Designing a minibinder against a Natrialba thioesterase

A tyrosine projects from a helix of the target, next to a β-strand whose backbone is open to pairing. This site belongs to a thioesterase superfamily protein from Natrialba, and the binder is a 78-residue miniprotein. All structures and binding effects described here come from computation, and none from measurement.

Target sequence: MSFTRTWTVRFSDTDPFGIAHYPRLIEAIHETSELFLESIGWPLWDLIDVHEIGIPLVSMNFDFTGQVSGGDEVDIRLQTTVGDSSLRFHYRAVHDGTIVFEGTEHRVCVPVNGASSISVPDEFRRALESAAR

Starting binder sequence: SLEDVKEEVARRVEEAARRSETVVVRMVADGLEVNLVLTPEGHVSIGIKALELSKAPDVYELSLASGGALHRVAERRR

Folding the sequences together gives this model.
Amino acid sequence: MSFTRTWTVRFSDTDPFGIAHYPRLIEAIHETSELFLESIGWPLWDLIDVHEIGIPLVSMNFDFTGQVSGGDEVDIRLQTTVGDSSLRFHYRAVHDGTIVFEGTEHRVCVPVNGASSISVPDEFRRALESAAR
Amino acid sequence: SLEDVKEEVARRVEEAARRSETVVVRMVADGLEVNLVLTPEGHVSIGIKALELSKAPDVYELSLASGGALHRVAERRR
């Protein structure tokens, strides 16, 4: 089963008309990826500080088709696909049965002191793949 | 410049709204290629690609309304 979390739209996430700003939606997306990594025992700060690898975002593509307002609860689902050196995070966000956004982040494993991608470490791969079932 | 990009995006959005047309914006800033598609129905598609690995941040922060930062790197620094 994929990772899911509920994001509640707050007053500070909205414009003067009460509609959530796209930058706040992007922040919720990134927070969801961080929560996921924490849930599998591989928080982003340990990747960097302990394992000395980063997973920079090489690209992202998102479609925002639904609007949400303050107080709305948005269920964000994250599915992970692991390649040789790549991580793809696939998102689908739903509020009240309606898709709010869908998209993909493409990340690549890179040593903190390196300039080129490396293979996803075996322990990290196992954690990612175990969570994906 | 970033301010010039923000002004151009705002101009195109206003023009598209008057014509009920889809707006397509492509721009490059700080090593990132940004593609925006805004429809008259209010749907938004955002694509961002780093032109080289050294420019790929951990976090993208976008502000379309007033043109804030098109990207931000959220890294832990000591």
């Amino acid at each position: 089963m994929s990772f899911t979390r509920t994001w509640t739209v707050r007053f500070s996430d909205t414009d003067p008309f009460g509609i959530a700003h796209y930058p706040r939606l992007i922040e919720a997306i990134h927070e969801t990826s961080e929560l996921f990594l924490e849930s599998i025992g591989w928080p982003l700060w340990d990747l960097i500080d302990v394992h000395e690898i980063g997973i920079p975002l090489v690209s992202m593509n998102f479609d925002f088709t639904g609007q949400v307002s303050g107080g709305d609860e948005v269920d964000i689902r994250l599915q992970t696909t692991v390649g040789d050196s790549s991580l793809r995070f696939h998102y689908r966000a739903v509020h009240d049965g309606t898709i709010v956004f869908e998209g993909t982040e493409h990340r690549v494993c890179v040593p903190v002191n390196g300039a080129s991608s490396i293979s996803v470490p075996d322990e990290f791969r196992r954690a990612l793949e175990s969570a994906a079932r | 410049s970033l301010e010039d990009v923000k002004e151009e995006v705002a101009r195109r959005v206003e023009e598209a709204a008057r014509r009920s047309e889809t707006v397509v914006v492509r721009m490059v800033a700080d090593g990132l290629e940004v593609n925006l598609v805004l429809t008259p129905e209010g749907h938004v598609s955002i694509g961002i690609k780093a032109l080289e690995l050294s420019k790929a941040p951990d976090v993208y922060e976008l502000s379309l309304a007033s043109g804030g930062a098109l990207h931000r790197v959220a890294e832990r620094r000591r």

The binder's third strand lies along the target strand, with binder Val44, Ile46, Ile48 and Ala50 forming backbone hydrogen bonds to target Phe64, Phe62, Met60 and Val58, respectively. Binder Val44 also rests against the tyrosine, target Tyr22, and the binder's second helix adds contacts alongside. Each mutant is built on the best design so far, the current lead, which at first is the starting binder. Mutations always refer to the binder.

The complex with the p.His43Phe mutant is predicted to hold about as tightly as the current lead. This strand position touches target Thr65 with either ring, suggesting that the polar nitrogens of histidine add little.

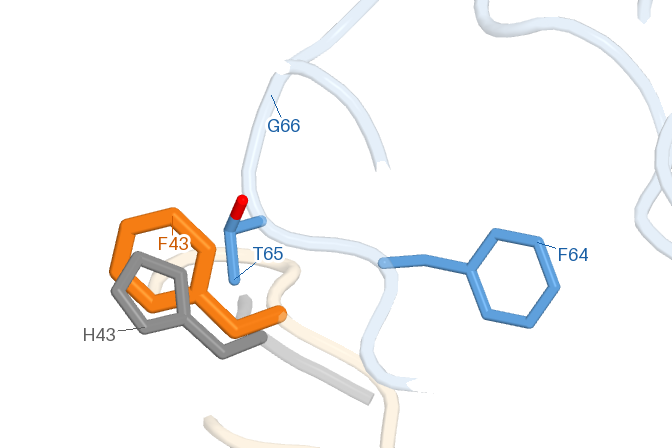
Binder p.His43Phe near target Phe64, Thr65 and Gly66, with the old side chain gray, the new one orange and target residues blue. Throughout, dashed lines are the polar contacts of just the one model drawn; the description keeps to bonds found in a majority of the models.

Against the target, p.Ile48Gly + p.Val59Ala is predicted to perform far worse than the current lead, with no reliable placement. Strand residue Ile48 previously covers target Met60, and helix residue Val59 meets target His30. Both mutations remove hydrophobic surface, and glycine tends to loosen strands, but their effects cannot be separated.

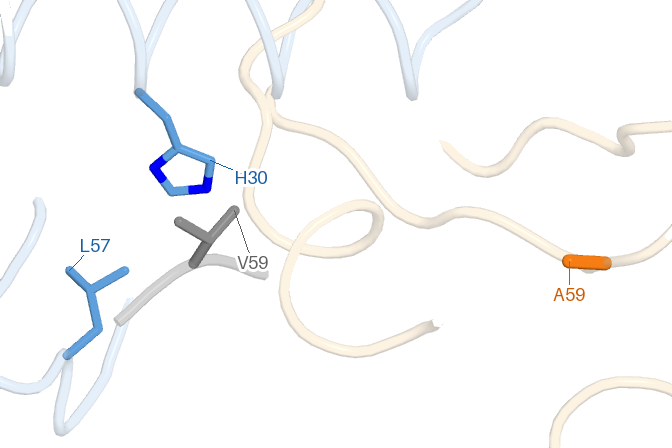
Binder p.Val59Ala, with the mutant overlaid on the earlier pose, near target His30 and Leu57.

In summary, p.Leu62Phe is a neutral change in the prediction. The helix leucine has no consistent target contact, whereas phenylalanine reaches target Pro23, Ile26 and Met60. Binder Gly42 meanwhile loses its backbone hydrogen bond to target Tyr22, which may offset the gain.

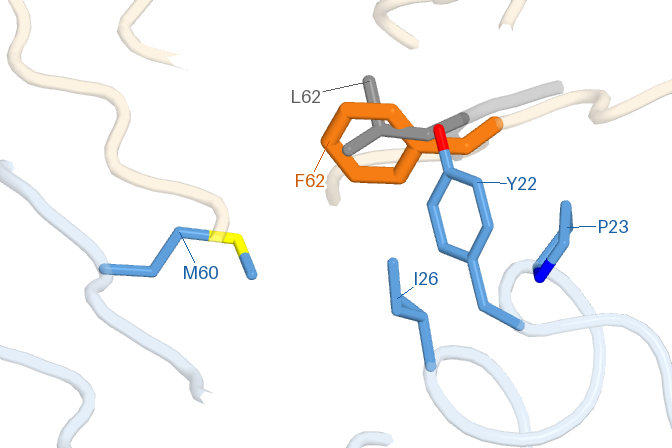
Binder p.Leu62Phe with target Tyr22, Pro23, Ile26 and Met60.

With p.Val44Met + p.Asp58Glu + p.Tyr60Thr + p.Ser63Thr, the complex is predicted to be tighter, and this mutant becomes the current lead. Met44 keeps the strand contacts with target Tyr22 and Phe64. In the helix, Asp58 only grazes the target, while the longer Glu58 lies against target Gly54 and Pro56 and hydrogen-bonds to the backbone of target Ile55. Thr60 loses a backbone hydrogen bond to target His30, and Thr63 newly brushes target Glu27. Binder Ala56 and Pro57 gain packing on target Pro56 and Leu57. The glutamate's reach is a plausible contributor, though no mutation is isolated.

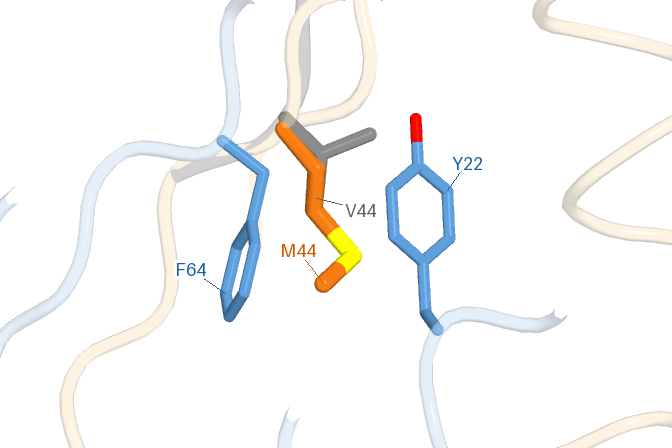
Binder p.Val44Met with target Tyr22 and Phe64.

The p.Met44Val + p.Glu58Asp form is expected to fare far worse than the current lead, and its pose is uncertain. It shortens the side chains facing target Tyr22 and Phe64 in the strand and target Gly54 to Pro56 in the helix. What remains is the starting binder plus Thr60 and Thr63, so those threonines alone do not account for the previous gain.

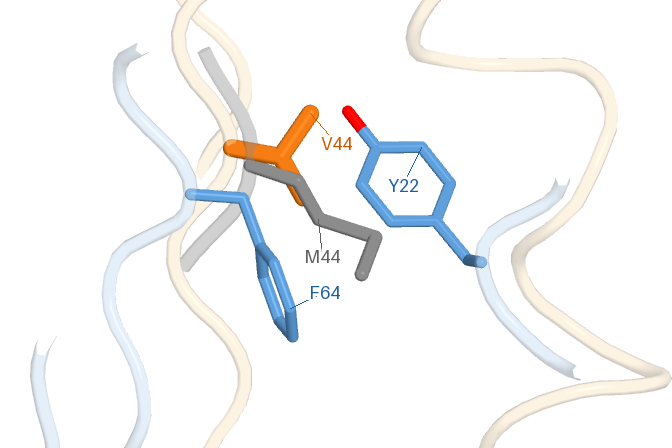
Binder p.Met44Val with target Tyr22 and Phe64.

For p.Met44Gly + p.Leu53Trp + p.Glu58Gln + p.Arg72Tyr, the computed result is a large setback, with no dependable pose. Glycine removes the side chain that meets target Tyr22, and glutamine removes the charge at 58. Tryptophan may crowd the pocket that helix residue Leu53 finds among target Val110, Ser116 and Ser117. Arg72 has no regular target contact to lose. Any of the four could contribute.

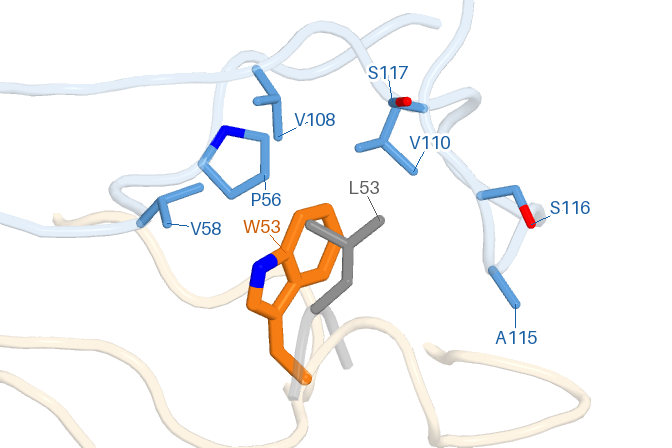
Binder p.Leu53Trp among target Pro56, Val58, Val108, Val110 and Ala115 to Ser117.

The complex with p.Leu53Thr + p.Ala56Tyr + p.Val59Gly + p.Leu70Arg is predicted to be far weaker and cannot be modelled reliably. All four lie in the second helix. Threonine offers less surface to target Val110, tyrosine adds bulk against target Pro56, and glycine removes the side chain facing target His30. Arginine replaces a leucine with no steady target contact. Both fit and folding could suffer.

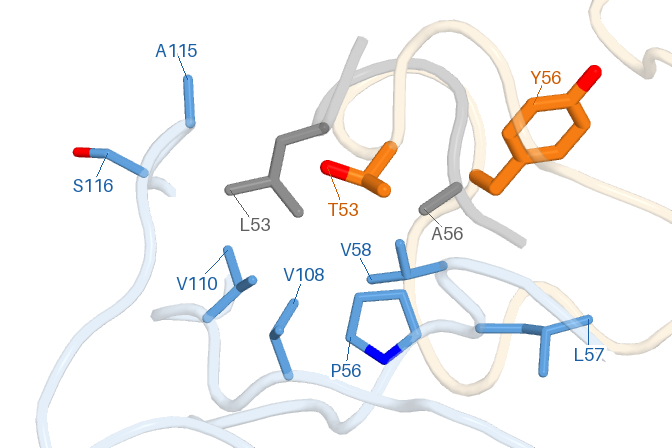
Binder p.Leu53Thr and p.Ala56Tyr near target Pro56 to Val58, Val108, Val110, Ala115 and Ser116.

The p.Met44Leu + p.Ala50Gln form is predicted to perform far below the current lead, without a settled pose. Both positions previously pair with the target strand, at target Phe64 and Val58. Leucine branches differently from methionine, and glutamine may be too long where alanine sits against target Val58. Either could disturb the pairing.

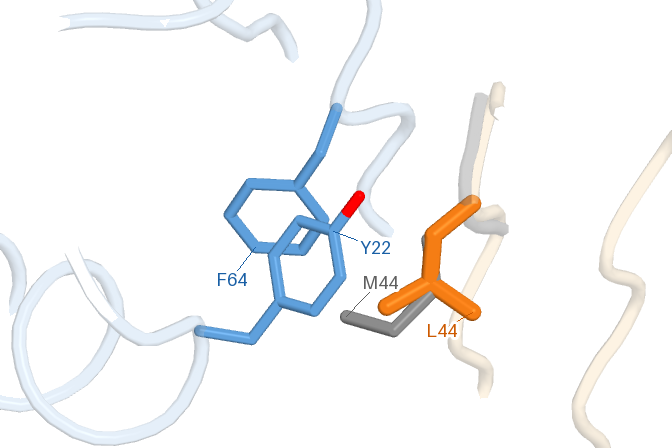
Binder p.Met44Leu with target Tyr22 and Phe64.

The summary for p.Ala56Glu + p.Leu70Tyr is a large predicted setback, and no trustworthy pose emerges. Glutamate puts a charge where alanine touches the nonpolar ring of target Pro56. Tyrosine enlarges a helix residue that does not regularly meet the target. The two effects remain entangled.

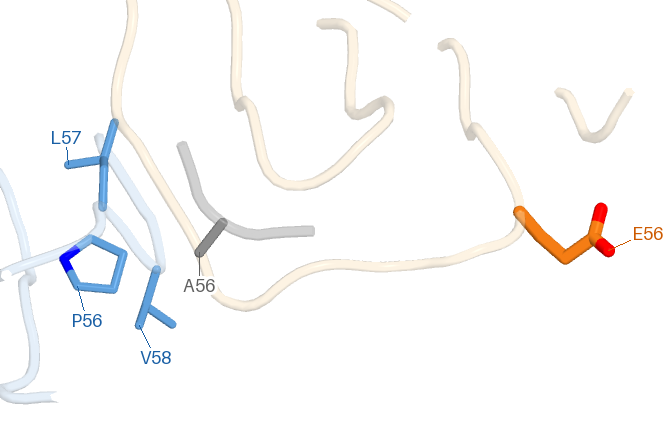
Binder p.Ala56Glu, with the mutant overlaid on the earlier pose, near target Pro56, Leu57 and Val58.

The complex with p.His43Pro is predicted to bind less tightly than the current lead. Proline still touches target Thr65, while binder Leu53 gains target Val108 and binder Pro57 loses its packing on target Leu57. These exchanges do not clearly explain the decline. Proline's rigid backbone may sit awkwardly next to Met44.

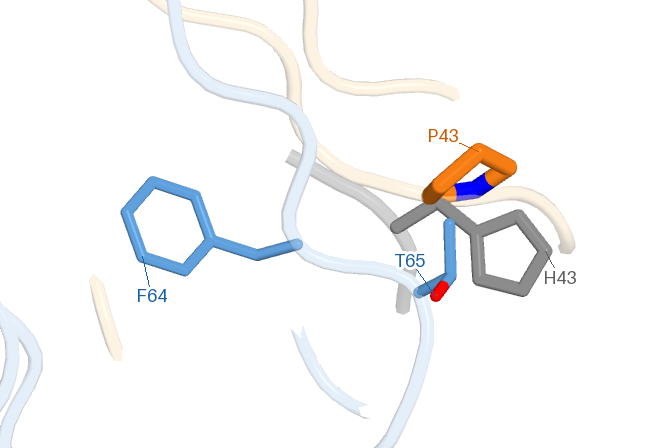
Binder p.His43Pro with target Phe64 and Thr65.

Against the target, p.Ile48Leu is expected to perform on a par with the current lead. Both isomers pack against target Met60 and keep the backbone hydrogen bonding to it. Hydrophobic bulk seems to matter more here than exact branching.

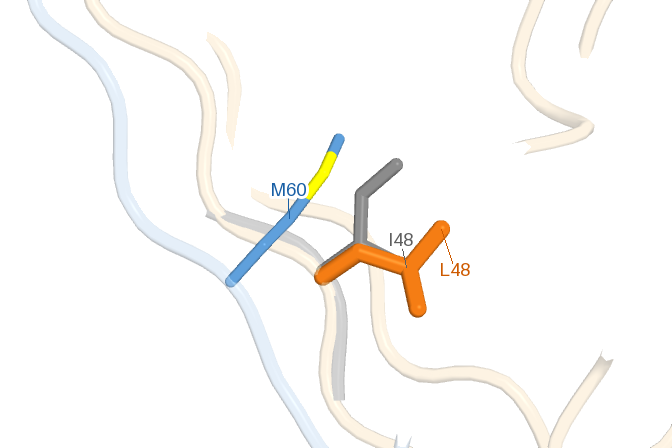
Binder p.Ile48Leu with target Met60.

For p.Glu75Asp, the prediction amounts to a neutral change. Late in the helix, glutamate just grazes target Gln67, and the shorter aspartate has no lasting contact. The charge is preserved, and there is little interaction to lose in this pose.

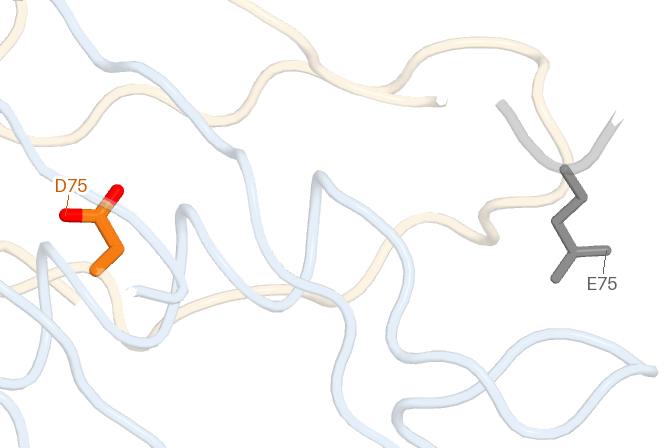
Binder p.Glu75Asp, with the old binder overlaid on the new pose and no target residue close enough to draw.

With p.Gly42Gln, the complex is predicted to be far weaker, and its placement is uncertain. Gly42 begins the third strand and hydrogen-bonds to target Tyr22 through its backbone. That bond disappears in the Phe62 mutant without a net penalty, so the likelier explanation is that this spot needs glycine's small size or unusual backbone angles.

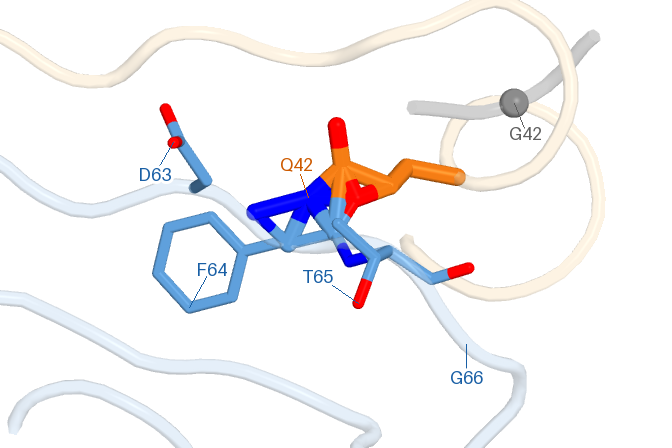
Binder p.Gly42Gln near target Asp63, Phe64, Thr65 and Gly66.

The p.Leu70Val form is predicted to perform far worse than the current lead, with no convincing pose. Leu70 makes no steady target contact, so the interface does not explain this. It may support the binder's own fold, which would also fit the poor results of the mutants containing Arg70 or Tyr70.

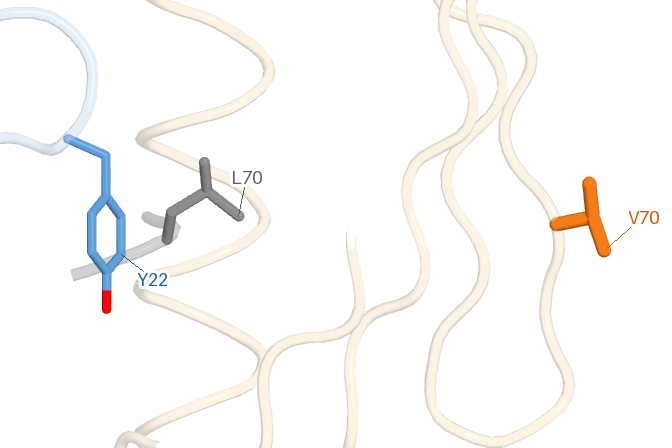
Binder p.Leu70Val, with the mutant overlaid on the earlier pose, near target Tyr22.

In summary, p.Lys49Ser + p.Leu53Ser + p.Glu58Gln + p.Gly67His is a predicted setback. Strand residue Ser49 only skims target Val58 and Ser59, where lysine packs on the latter. Ser53 gives up the pocket at target Val110 and merely brushes target Ala115, and Gln58 loses the glutamate's contacts. Helix residue His67 newly reaches target Ile26, but the binder shifts. Its Ala50 and Ala56 lose packing, and its Pro57 loses a backbone hydrogen bond to target Leu57. This end of the interface appears to loosen through the combined changes.

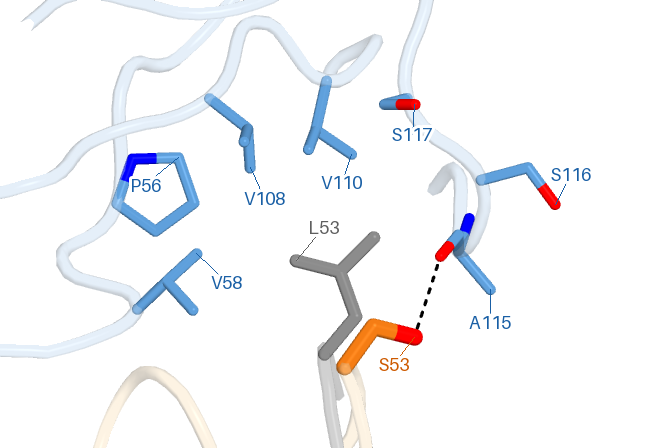
Binder p.Leu53Ser among target Pro56, Val58, Val108, Val110 and Ala115 to Ser117.

The complex with p.Met44Ile + p.Val59Gln is predicted to bind about as tightly as the current lead. Isoleucine preserves the contacts with target Tyr22 and Phe64. Glutamine keeps target His30 and adds a hydrogen bond to target Glu34. Binder Thr60 gains target Met60, while binder Pro57 loses packing on target Leu57. An extra hydrogen bond evidently need not bring a net gain.

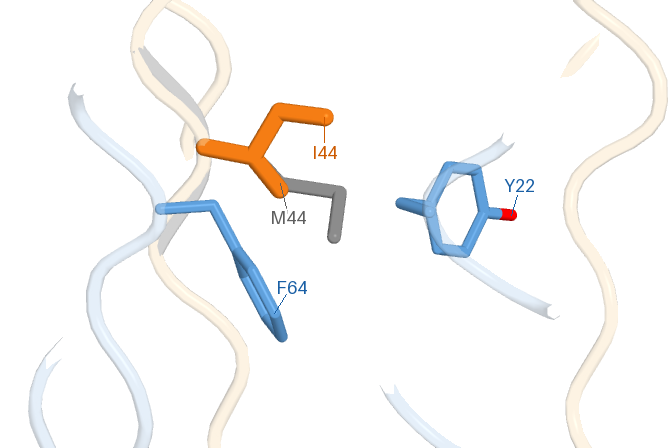
Binder p.Met44Ile with target Tyr22 and Phe64.

Against the target, p.His43Pro + p.Met44Val is predicted to perform better, and it becomes the current lead. The pose shifts, and position 43 moves from target Thr65 to target Tyr22, Leu25 and Phe64. Val44 keeps its backbone pairing with target Phe64 but loses the methionine's packing. Binder Val13 and Leu38 now reach target Tyr22, and binder Ile46 reaches target Ile26. Binder Gly42 and Ser45 lose their hydrogen bonds, and binder Pro57 its packing. Since proline is unfavorable beside Met44, the smaller valine may give it room to settle. A mutation's value can depend on its neighbor.

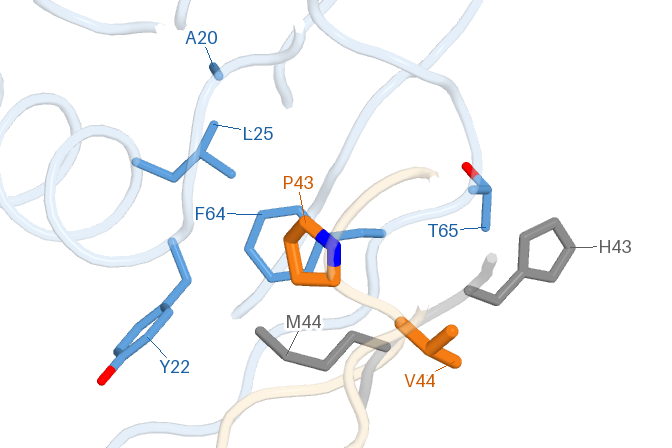
Binder p.His43Pro and p.Met44Val with target Ala20, Tyr22, Leu25, Phe64 and Thr65.

For p.Thr63Ala, the computed result is a large improvement, and this mutant becomes the current lead. Threonine at this helix position rests on target Glu27, whereas alanine meets target Met60 as the pose shifts again. Binder Val44 regains target Tyr22, binder Ser45 recovers its hydrogen bond to target Asp63, and binder Ile46 adds target Met60. Binder Val13 and Leu38 leave target Tyr22, and Pro43 leaves target Leu25. Alanine is nonpolar, unlike the original serine, and favors helices, so it probably seats this helix more snugly.

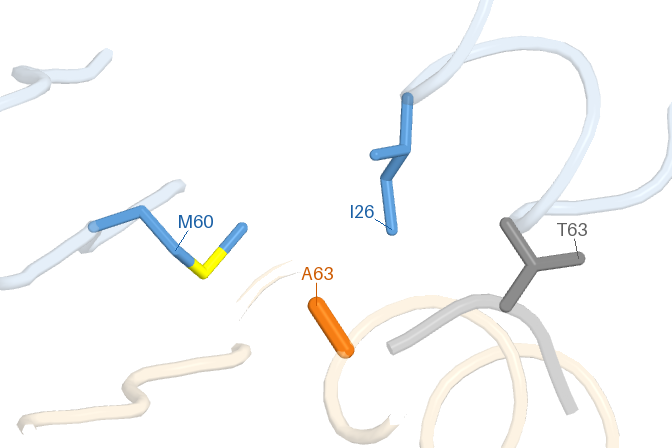
Binder p.Thr63Ala, with the old binder overlaid on the new pose, near target Ile26 and Met60.

This last mutant is the best overall, with a confidently modelled interface and far better predicted binding than the start. It carries p.His43Pro + p.Asp58Glu + p.Tyr60Thr + p.Ser63Ala.

Final binder sequence: SLEDVKEEVARRVEEAARRSETVVVRMVADGLEVNLVLTPEGPVSIGIKALELSKAPEVTELALASGGALHRVAERRR

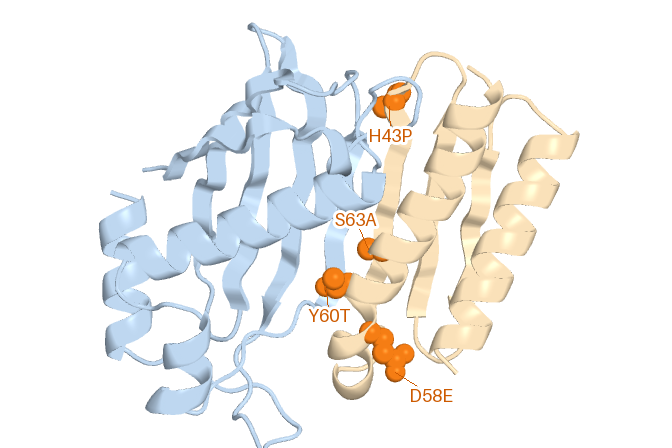
The final complex, with the target pale blue, the binder pale orange and side chains that differ from the start as orange spheres.

The predictions favor a binder strand paired with target Val58 through Phe64. It carries hydrophobic residues at 44, 46 and 48 against target Tyr22, Phe64 and Met60, with Ser45 bonding to target Asp63. Valine suits 44 when proline precedes it, and either isoleucine or leucine serves at 48.

In the helix, the favored arrangement has Leu53 against target Val110 and Ser116, a small Ala56 against target Val58, and above all a small nonpolar residue at 63 against target Met60. Binder Val59, Thr60 and Leu64 cover target Leu57, His30 and the Pro23, Ile26 and Glu27 patch, respectively. Binder His71 and Arg78 form a hydrogen bond and a salt bridge with target Asp15, although binder Glu75 brings a like charge close by. Glu58 is retained, but its own contribution is unresolved.

The predictions argue against replacing binder Gly42 with glutamine, replacing Leu70 with valine, or placing Pro43 beside Met44. More tentatively, because the evidence comes from combined mutations, they discourage glycine at the paired strand positions, larger residues at 50 and 56, and departures from leucine at 53.